Substitutions in a nanobody against a Pseudomonas DUF1652 protein

The target was a DUF1652 domain-containing protein from Pseudomonas. Its site combined a strand, the loop after it and a neighboring helical surface, with hydrophobic side chains bordered by charged ones.

Target sequence: MALNHSEIERLFAKHMPICSCQAKSHDDGTTTLRFTHRDTHDTLTLDAMPDGQLQTERSIQRLCLTLEGEFTSLLARRDAPASRHG

Starting nanobody: DVQLVESGGGLVQAGGSLGLSCAASGTISGDNTIGWYRQAPGKQREMVATSFYNGGKLYADSAKGRFTISRDNAKNTVYLQMNSLKPEDTAVYYCNYKRLSEGGGVDEYWGQGTQVTVSS

Structure prediction before any mutation:
Amino acid sequence: MALNHSEIERLFAKHMPICSCQAKSHDDGTTTLRFTHRDTHDTLTLDAMPDGQLQTERSIQRLCLTLEGEFTSLLARRDAPASRHG
Amino acid sequence: DVQLVESGGGLVQAGGSLGLSCAASGTISGDNTIGWYRQAPGKQREMVATSFYNGGKLYADSAKGRFTISRDNAKNTVYLQMNSLKPEDTAVYYCNYKRLSEGGGVDEYWGQGTQVTVSS
Repeated sequence: MALNHSEIERLFAKHMPICSCQAKSHDDGTTTLRFTHRDTHDTLTLDAMPDGQLQTERSIQRLCLTLEGEFTSLLARRDAPASRHG
Repeated sequence: DVQLVESGGGLVQAGGSLGLSCAASGTISGDNTIGWYRQAPGKQREMVATSFYNGGKLYADSAKGRFTISRDNAKNTVYLQMNSLKPEDTAVYYCNYKRLSEGGGVDEYWGQGTQVTVSS
């Protein structure tokens, strides 16, 4: 239950190596995570993430799978993805 | 399958505010996100804001500080409050649903879009 900021940042970078991660905890029991794409330098900010969701490698790994989709979508915005319209 | 219905678009003056909603229906389960993308004429589609099932809120830099996403889990609906609107916010706004699949991939669904026009 006691992952610190450096370990959280390391686990995000381990499971989502396309980006770097900076974590900032708040007194309200949430953490802000800033992700920077290593190649394009595009950034995404994940606000208000409950600290309880950042306590295990498994939870962080699952978040990374979802976040990678968002970074993939950012890269794909340069080309209109015809097959992704519903 | 999942279906997404956007509403709330329209014409607004620069500096104004507008609220969008996206109602998700069908098989809504597990680790998922519901969020907003936009596509302006002649530009690529870009993420604006996404709400995670667990409470986290993801924002693009262009939206941070002006737009707020919120989620009503009882209705499977997300809302995007857009304040201090600028003409460059003019776009078709699309709702997006993503869900982790058992195979480690991501299932993705899109709405049909709602037009937002910000006049100067």

All structures and changes in binding described here were computed, and none was measured. Residues are numbered sequentially along each chain, without an antibody numbering scheme. Substitutions were always in the nanobody, and each candidate was built from and compared with the incumbent, the best design so far.

At the start, the nanobody's CDR2 paired its backbone with the target strand at T45 and D47, while its F52 and L58 covered a patch around the target's L46 and L67. Nanobody residues D31, E46 and K98 formed salt bridges with target residues R62, R77 and E70, respectively.

The first candidate combined G55->N and G104->V. G55 in CDR2 grazed the target's D47, A48 and P50, while G104 in CDR3 had no stable contact. The modelled interaction got weaker. N55 still brushed the target and V104 found no partner, so the contacts did not explain the loss.

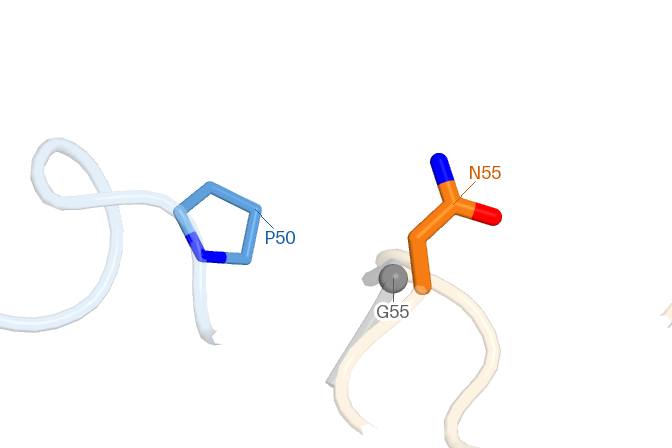
G55->N near target P50, with the old side chain in gray, the new one in orange and target residues in blue. Dashes in these pictures mark polar contacts in a single prediction; the text follows the consensus of the predictions, so the two can differ.

T33->Q replaced a CDR1 threonine resting on the target's T66, and G55->A accompanied it. This pair underperformed badly in silico. No reliable complex emerged, leaving the responsible substitution unknown.

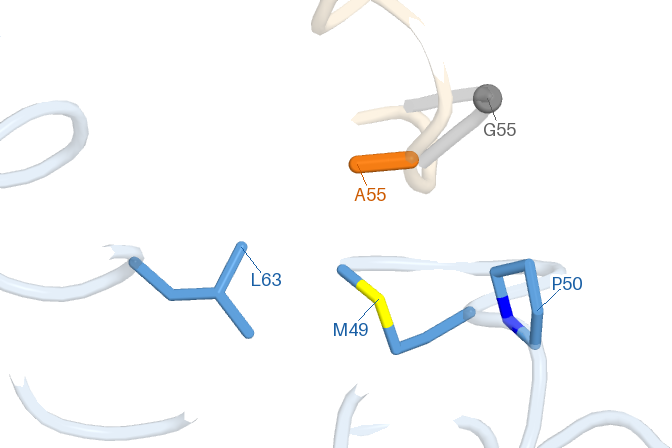
G55->A with target M49, P50 and L63.

D31->M replaced the salt bridge partner of target R62, and L100->P changed a CDR3 leucine lying against target R62 and L65. The candidate was predicted to bind more weakly. Both new residues only skimmed the target, and the backbone hydrogen bond to its T45 disappeared. Losing a charge pair along with leucine's packing was a plausible cause.

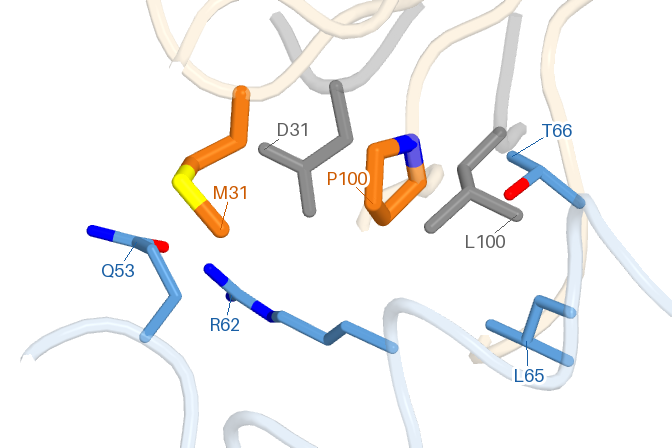
L100->P and D31->M with target Q53, R62, L65 and T66.

Next came N54->S, at a CDR2 residue hydrogen bonded to the target's Q53, together with G104->L at the uninvolved glycine. The pair was predicted to be neutral, and the incumbent stayed. S54 lay against Q53 without the hydrogen bond, and L104 brushed target L65. That bond therefore seemed dispensable, unless small gains offset it.

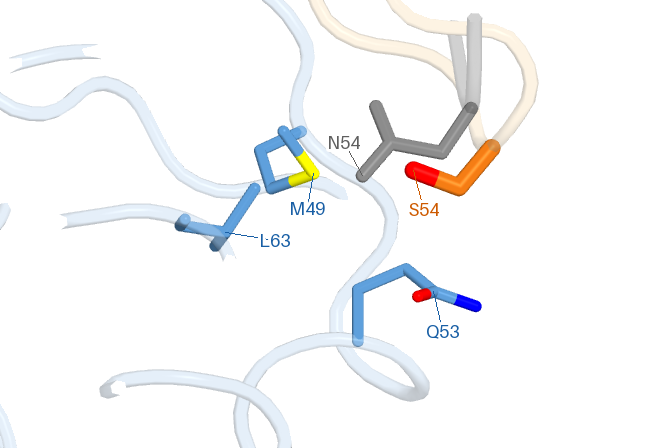
N54->S with target M49, Q53 and L63.

D31->I and N54->R changed the partners of target R62 and Q53 together. The candidate came out behind in the prediction. Both side chains still packed on those residues, but the salt bridge and hydrogen bond were gone. Hydrophobic contact with arginine probably could not replace an opposite charge.

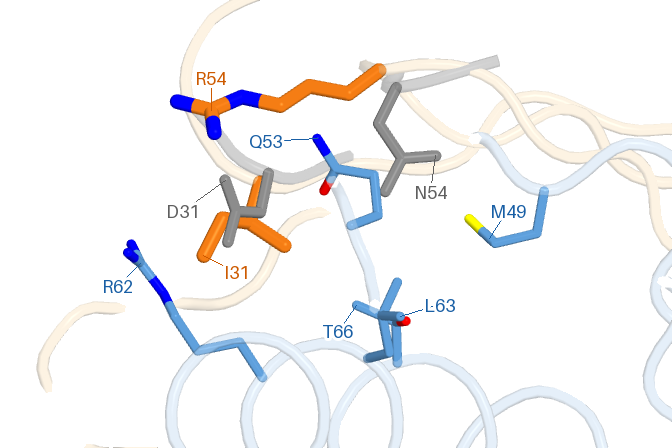
N54->R and D31->I with target Q53, R62 and L63.

T50->Q and G55->D altered CDR2 residues that lightly touched the target's E70 and its loop, respectively. The modelled interaction became much weaker. Q50 gained a hydrogen bond to E70, but bonds to the target backbone at T45 and R77 were lost. The new contact may have come at the price of shifting the wider interface.

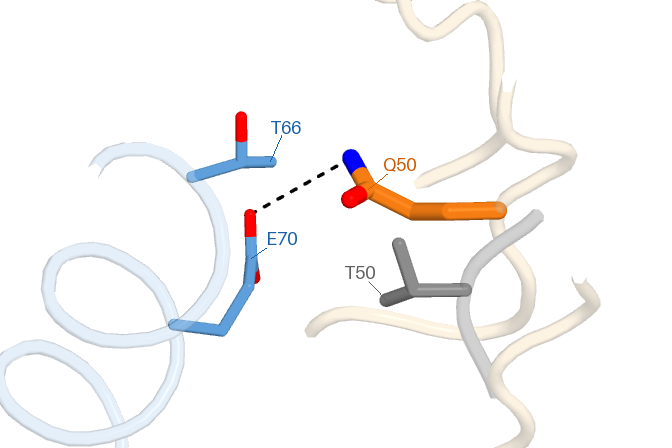
T50->Q with target T66 and E70.

Another candidate joined D31->L and N54->K with F52->Y and L58->M. Besides the partners of target R62 and Q53, it changed the hydrophobic center, where F52 covered target L46, L63, T66 and L67, and L58 covered L44, L46, L67 and E70. It underperformed in silico. Y52 reached the target's M49 but left L63 and T66, and M58 left L67. The R62 salt bridge and T45 backbone bond also vanished, so blame could not be assigned.

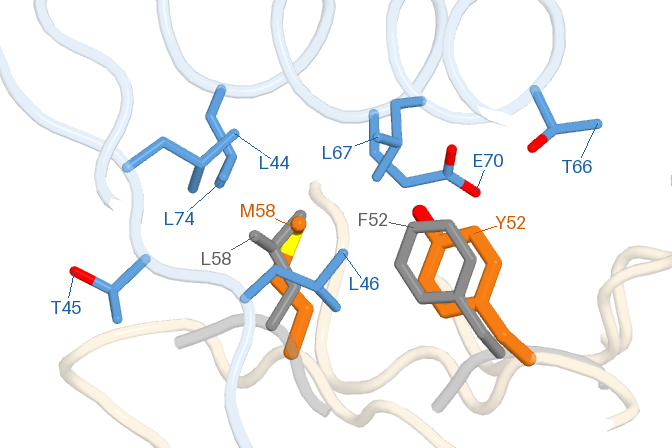
L58->M and F52->Y with target L44, L46, T66, L67 and E70.

Y53->W enlarged a CDR2 residue that hardly reached the target's Q53, while Y59->T changed one whose backbone bonded to target T45. This candidate was predicted to bind more tightly and became the incumbent. W53 settled on the target's L63 and T66, and T59 kept the backbone bond. The larger ring probably added useful packing, although it was not tested alone.

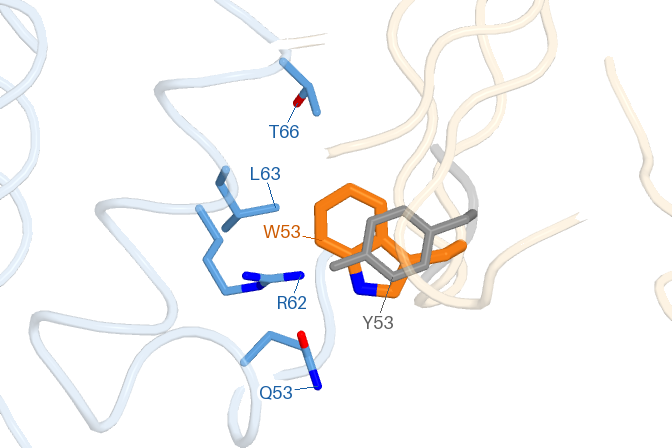
Y53->W with target Q53, R62, L63 and T66.

With W53 and T59 in place, T50->D, F52->I, L58->S and T59->I changed the neighbor of target E70, both central hydrophobic residues and the partner of target T45. The combination was predicted to be strongly deleterious. D50 put a negative charge beside E70, I52 packed only on target L46, and S58 and I59 scarcely reached the strand. Repulsion and a poorly filled center likely both contributed.

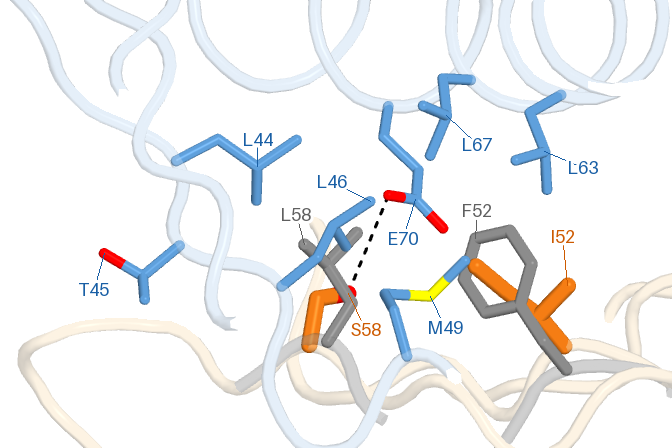
L58->S and F52->I with target L44, L46, L63 and L67.

N54->R, G55->N and K57->D changed the stretch facing target residues D47 to Q53, where the nanobody's K57 made a backbone bond to D47. L100->G also removed the side chain lying on target R62, L65 and T66. The candidate fell far behind in the prediction. It had no dependable binding arrangement from which to read a cause.

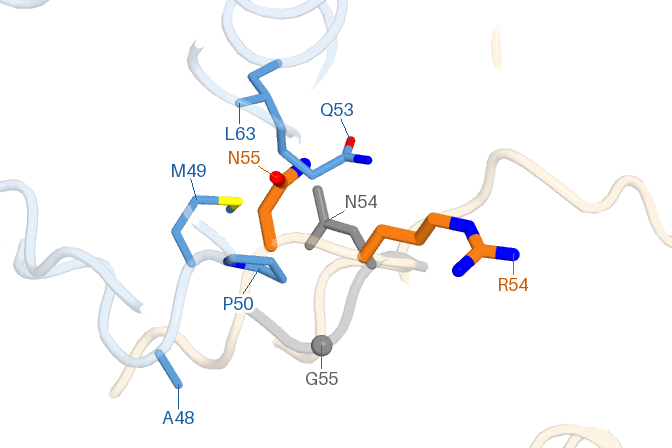
N54->R and G55->N overlaid on the incumbent's pose, with target A48, M49, P50 and Q53.

D31->Q, N54->H, L58->H and T59->N replaced the partners of the target's R62, Q53, leucine patch and T45, respectively. Binding was predicted to be far weaker. The complex could not be modelled with confidence, though a lost charge and a polar ring in the hydrophobic center were reasonable suspects.

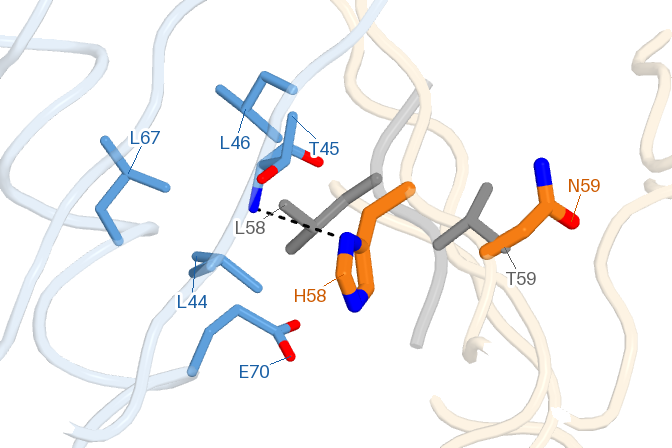
L58->H and T59->N with target L44, T45, L46 and L67.

K57->I and L58->Q changed the residue paired with target D47 and the adjacent leucine that spanned the target's strand and helix. The modelled interaction weakened sharply. I57 kept its backbone bond, but Q58 packed only on target L44, and hydrogen bonds to target T45 and Q53 were lost. A polar amide was probably a poor match for the leucine patch.

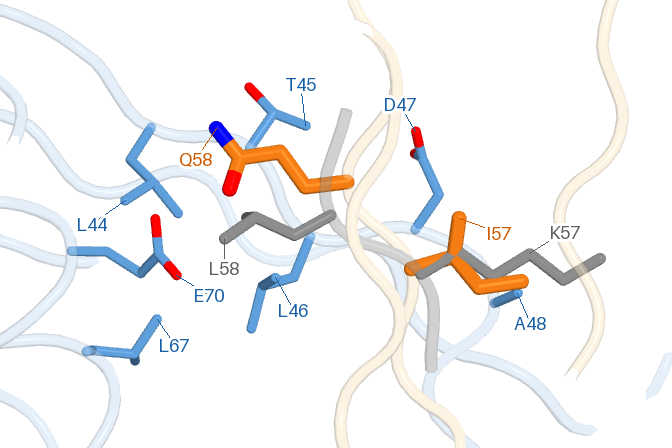
L58->Q and K57->I with target L44, L46, D47 and L67.

T33->A and T50->L altered threonines that, in this incumbent, just reached target T66 and E70. The pair was predicted to be deleterious. A33 lost contact and L50 pressed against E70, while the nanobody let go of target L44 and the T45 backbone. Extra bulk at position 50 may have disturbed the strand pairing.

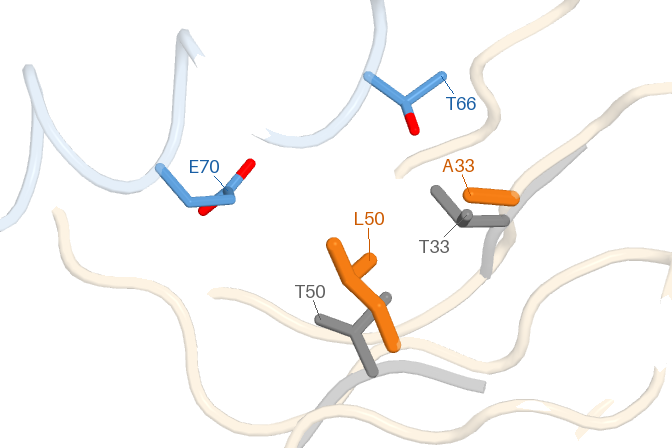
T50->L and T33->A with target T66 and E70.

N54->K, at the residue touching target M49, P50 and Q53, was paired with L58->V in the hydrophobic center. This candidate came out behind. K54 retained only packing on Q53, V58 held target L44 and L46 but no longer reached L67 or E70, and the T45 backbone bond was lost. Valine appeared too short to span strand and helix.

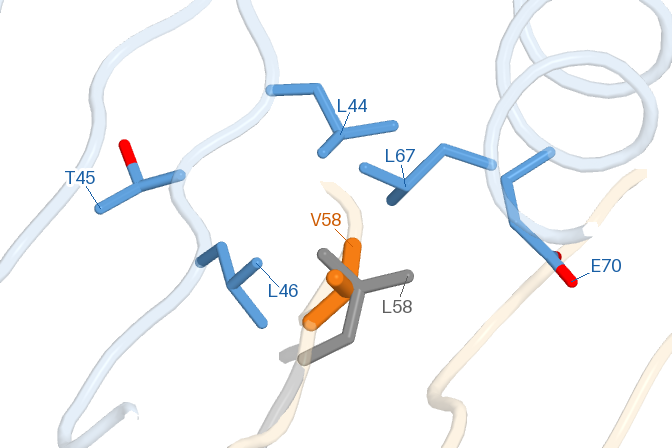
L58->V with target L44, L46, L67 and E70.

T50->I, G55->S, T59->Y and L100->F changed residues facing the target's E70, loop, T45 backbone and helix around L65, respectively. Weaker binding was predicted. I50 packed on E70 and Y59 added contact with target D47, but F100 kept T66 while losing target R62 and L65. The individual effects could not be separated.

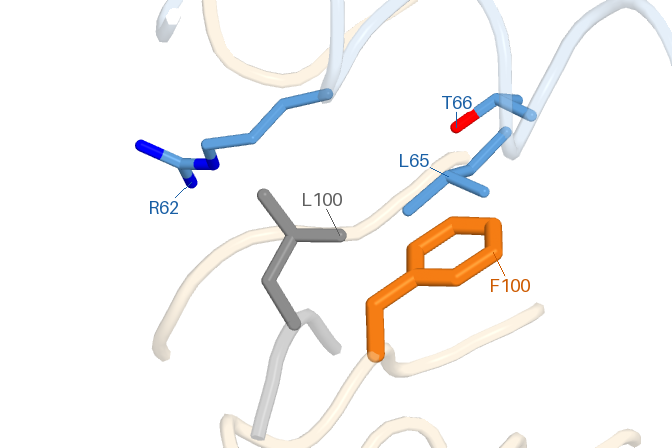
L100->F with target R62, L65 and T66.

L100->F was then combined with W53->V, which removed the ring resting on target L63 and T66. The candidate underperformed the incumbent in silico. V53 had no lasting contact, F100 again held only T66, and the bond to target T45 was lost. Reduced coverage of the helix was a likely explanation.

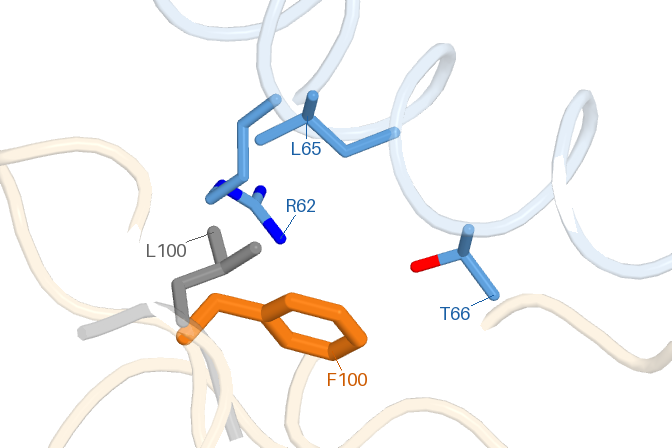
L100->F with target R62, L65 and T66.

N54->T changed the partner of target Q53, and G56->R replaced a glycine that skimmed target residues L46 to P50. The prediction put this pair far behind. No trustworthy complex was obtained. Arginine may have been too large for a position so close to the target.

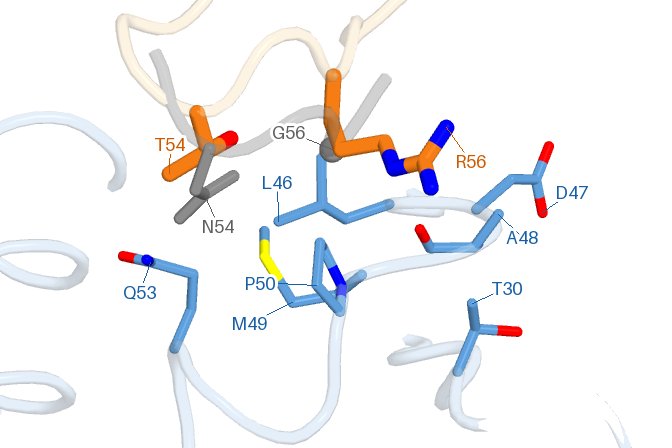
G56->R and N54->T with target L46, D47, A48, M49, P50 and Q53.

D31->E lengthened the acid paired with target R62, G55->N and G56->A changed the glycines beside the target loop, and G103->Y changed a CDR3 residue without a partner. The modelled interaction got stronger, and all four substitutions entered the incumbent. E31 kept the salt bridge and A56 packed on target M49, whereas N55 touched lightly and Y103 made no stable contact. The methyl group of A56 may have filled a small gap, outweighing lost contacts that included the hydrogen bond to target Q53 and W53's packing on target L63.

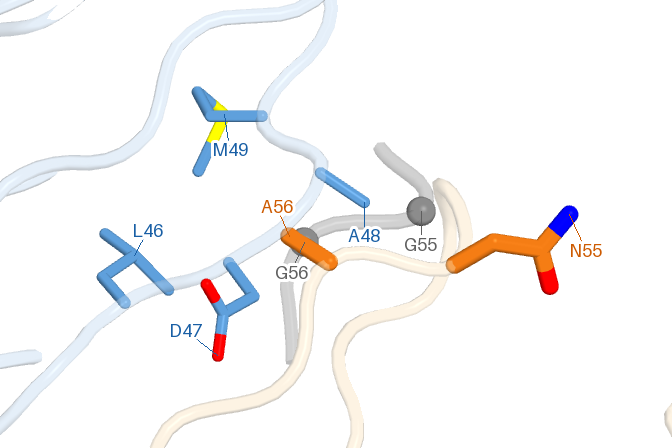
G56->A and G55->N with target L46, D47, A48 and M49.

T59->Y restored the original residue opposite target T45, and G105->V changed a CDR3 glycine that had no steady contact. This candidate outperformed the incumbent in silico and replaced it. Y59 kept the backbone bond and V105 found no partner. Elsewhere, the nanobody's D61 bonded to target T43, its E102 reached target R62, and its L100 moved from R62 and L65 to T66. The gain may have been indirect, since neither new side chain explained it.

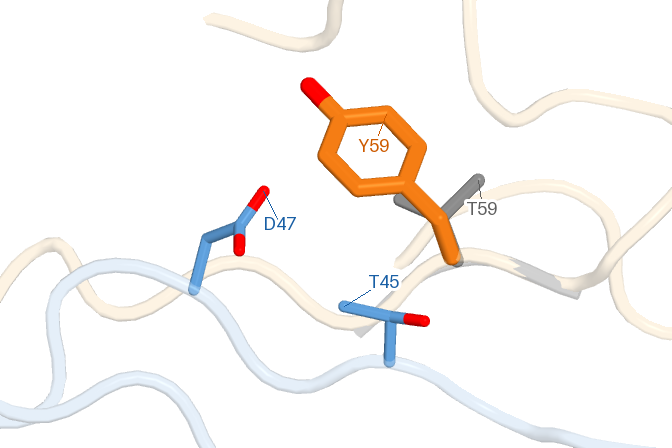
T59->Y with target T45 and D47.

That candidate was the overall best, and it was predicted with a confident interface to bind far more tightly than the start. It carried D31->E, Y53->W, G55->N, G56->A, G103->Y and G105->V.

Final nanobody: DVQLVESGGGLVQAGGSLGLSCAASGTISGENTIGWYRQAPGKQREMVATSFWNNAKLYADSAKGRFTISRDNAKNTVYLQMNSLKPEDTAVYYCNYKRLSEYGVVDEYWGQGTQVTVSS

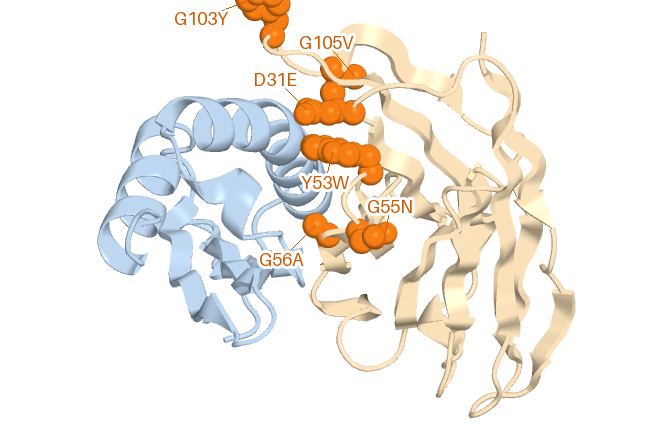
The final complex, with the target in pale blue, the nanobody in pale orange and side chains that differ from the start as orange spheres.

Taken together, the predictions favored a hydrophobic center, with the nanobody's F52 and L58 covering target L46 and its neighbors. Beside it, they favored backbone pairing from nanobody positions 57 and 59 to target D47 and T45, with either tyrosine or threonine serving at 59. At the rim, the best design placed an acid at 31 against target R62, E46 against target R77, K64 against target D47, Y37 and K98 against target E70, and D61 against target T43. A small alanine at 56 suited target M49, and leucine remained at 100 against the helix. Tryptophan at 53 arrived with a predicted gain, though it was not a main contact in the final model.

The predictions disfavored candidates with an uncharged residue at 31, a shorter or polar one at 58, a bulkier or acidic one at 50, or arginine at 56. Because substitutions always came in groups, these patterns remained inferences, but new contacts generally did not pay when the strand pairing or hydrophobic center was lost.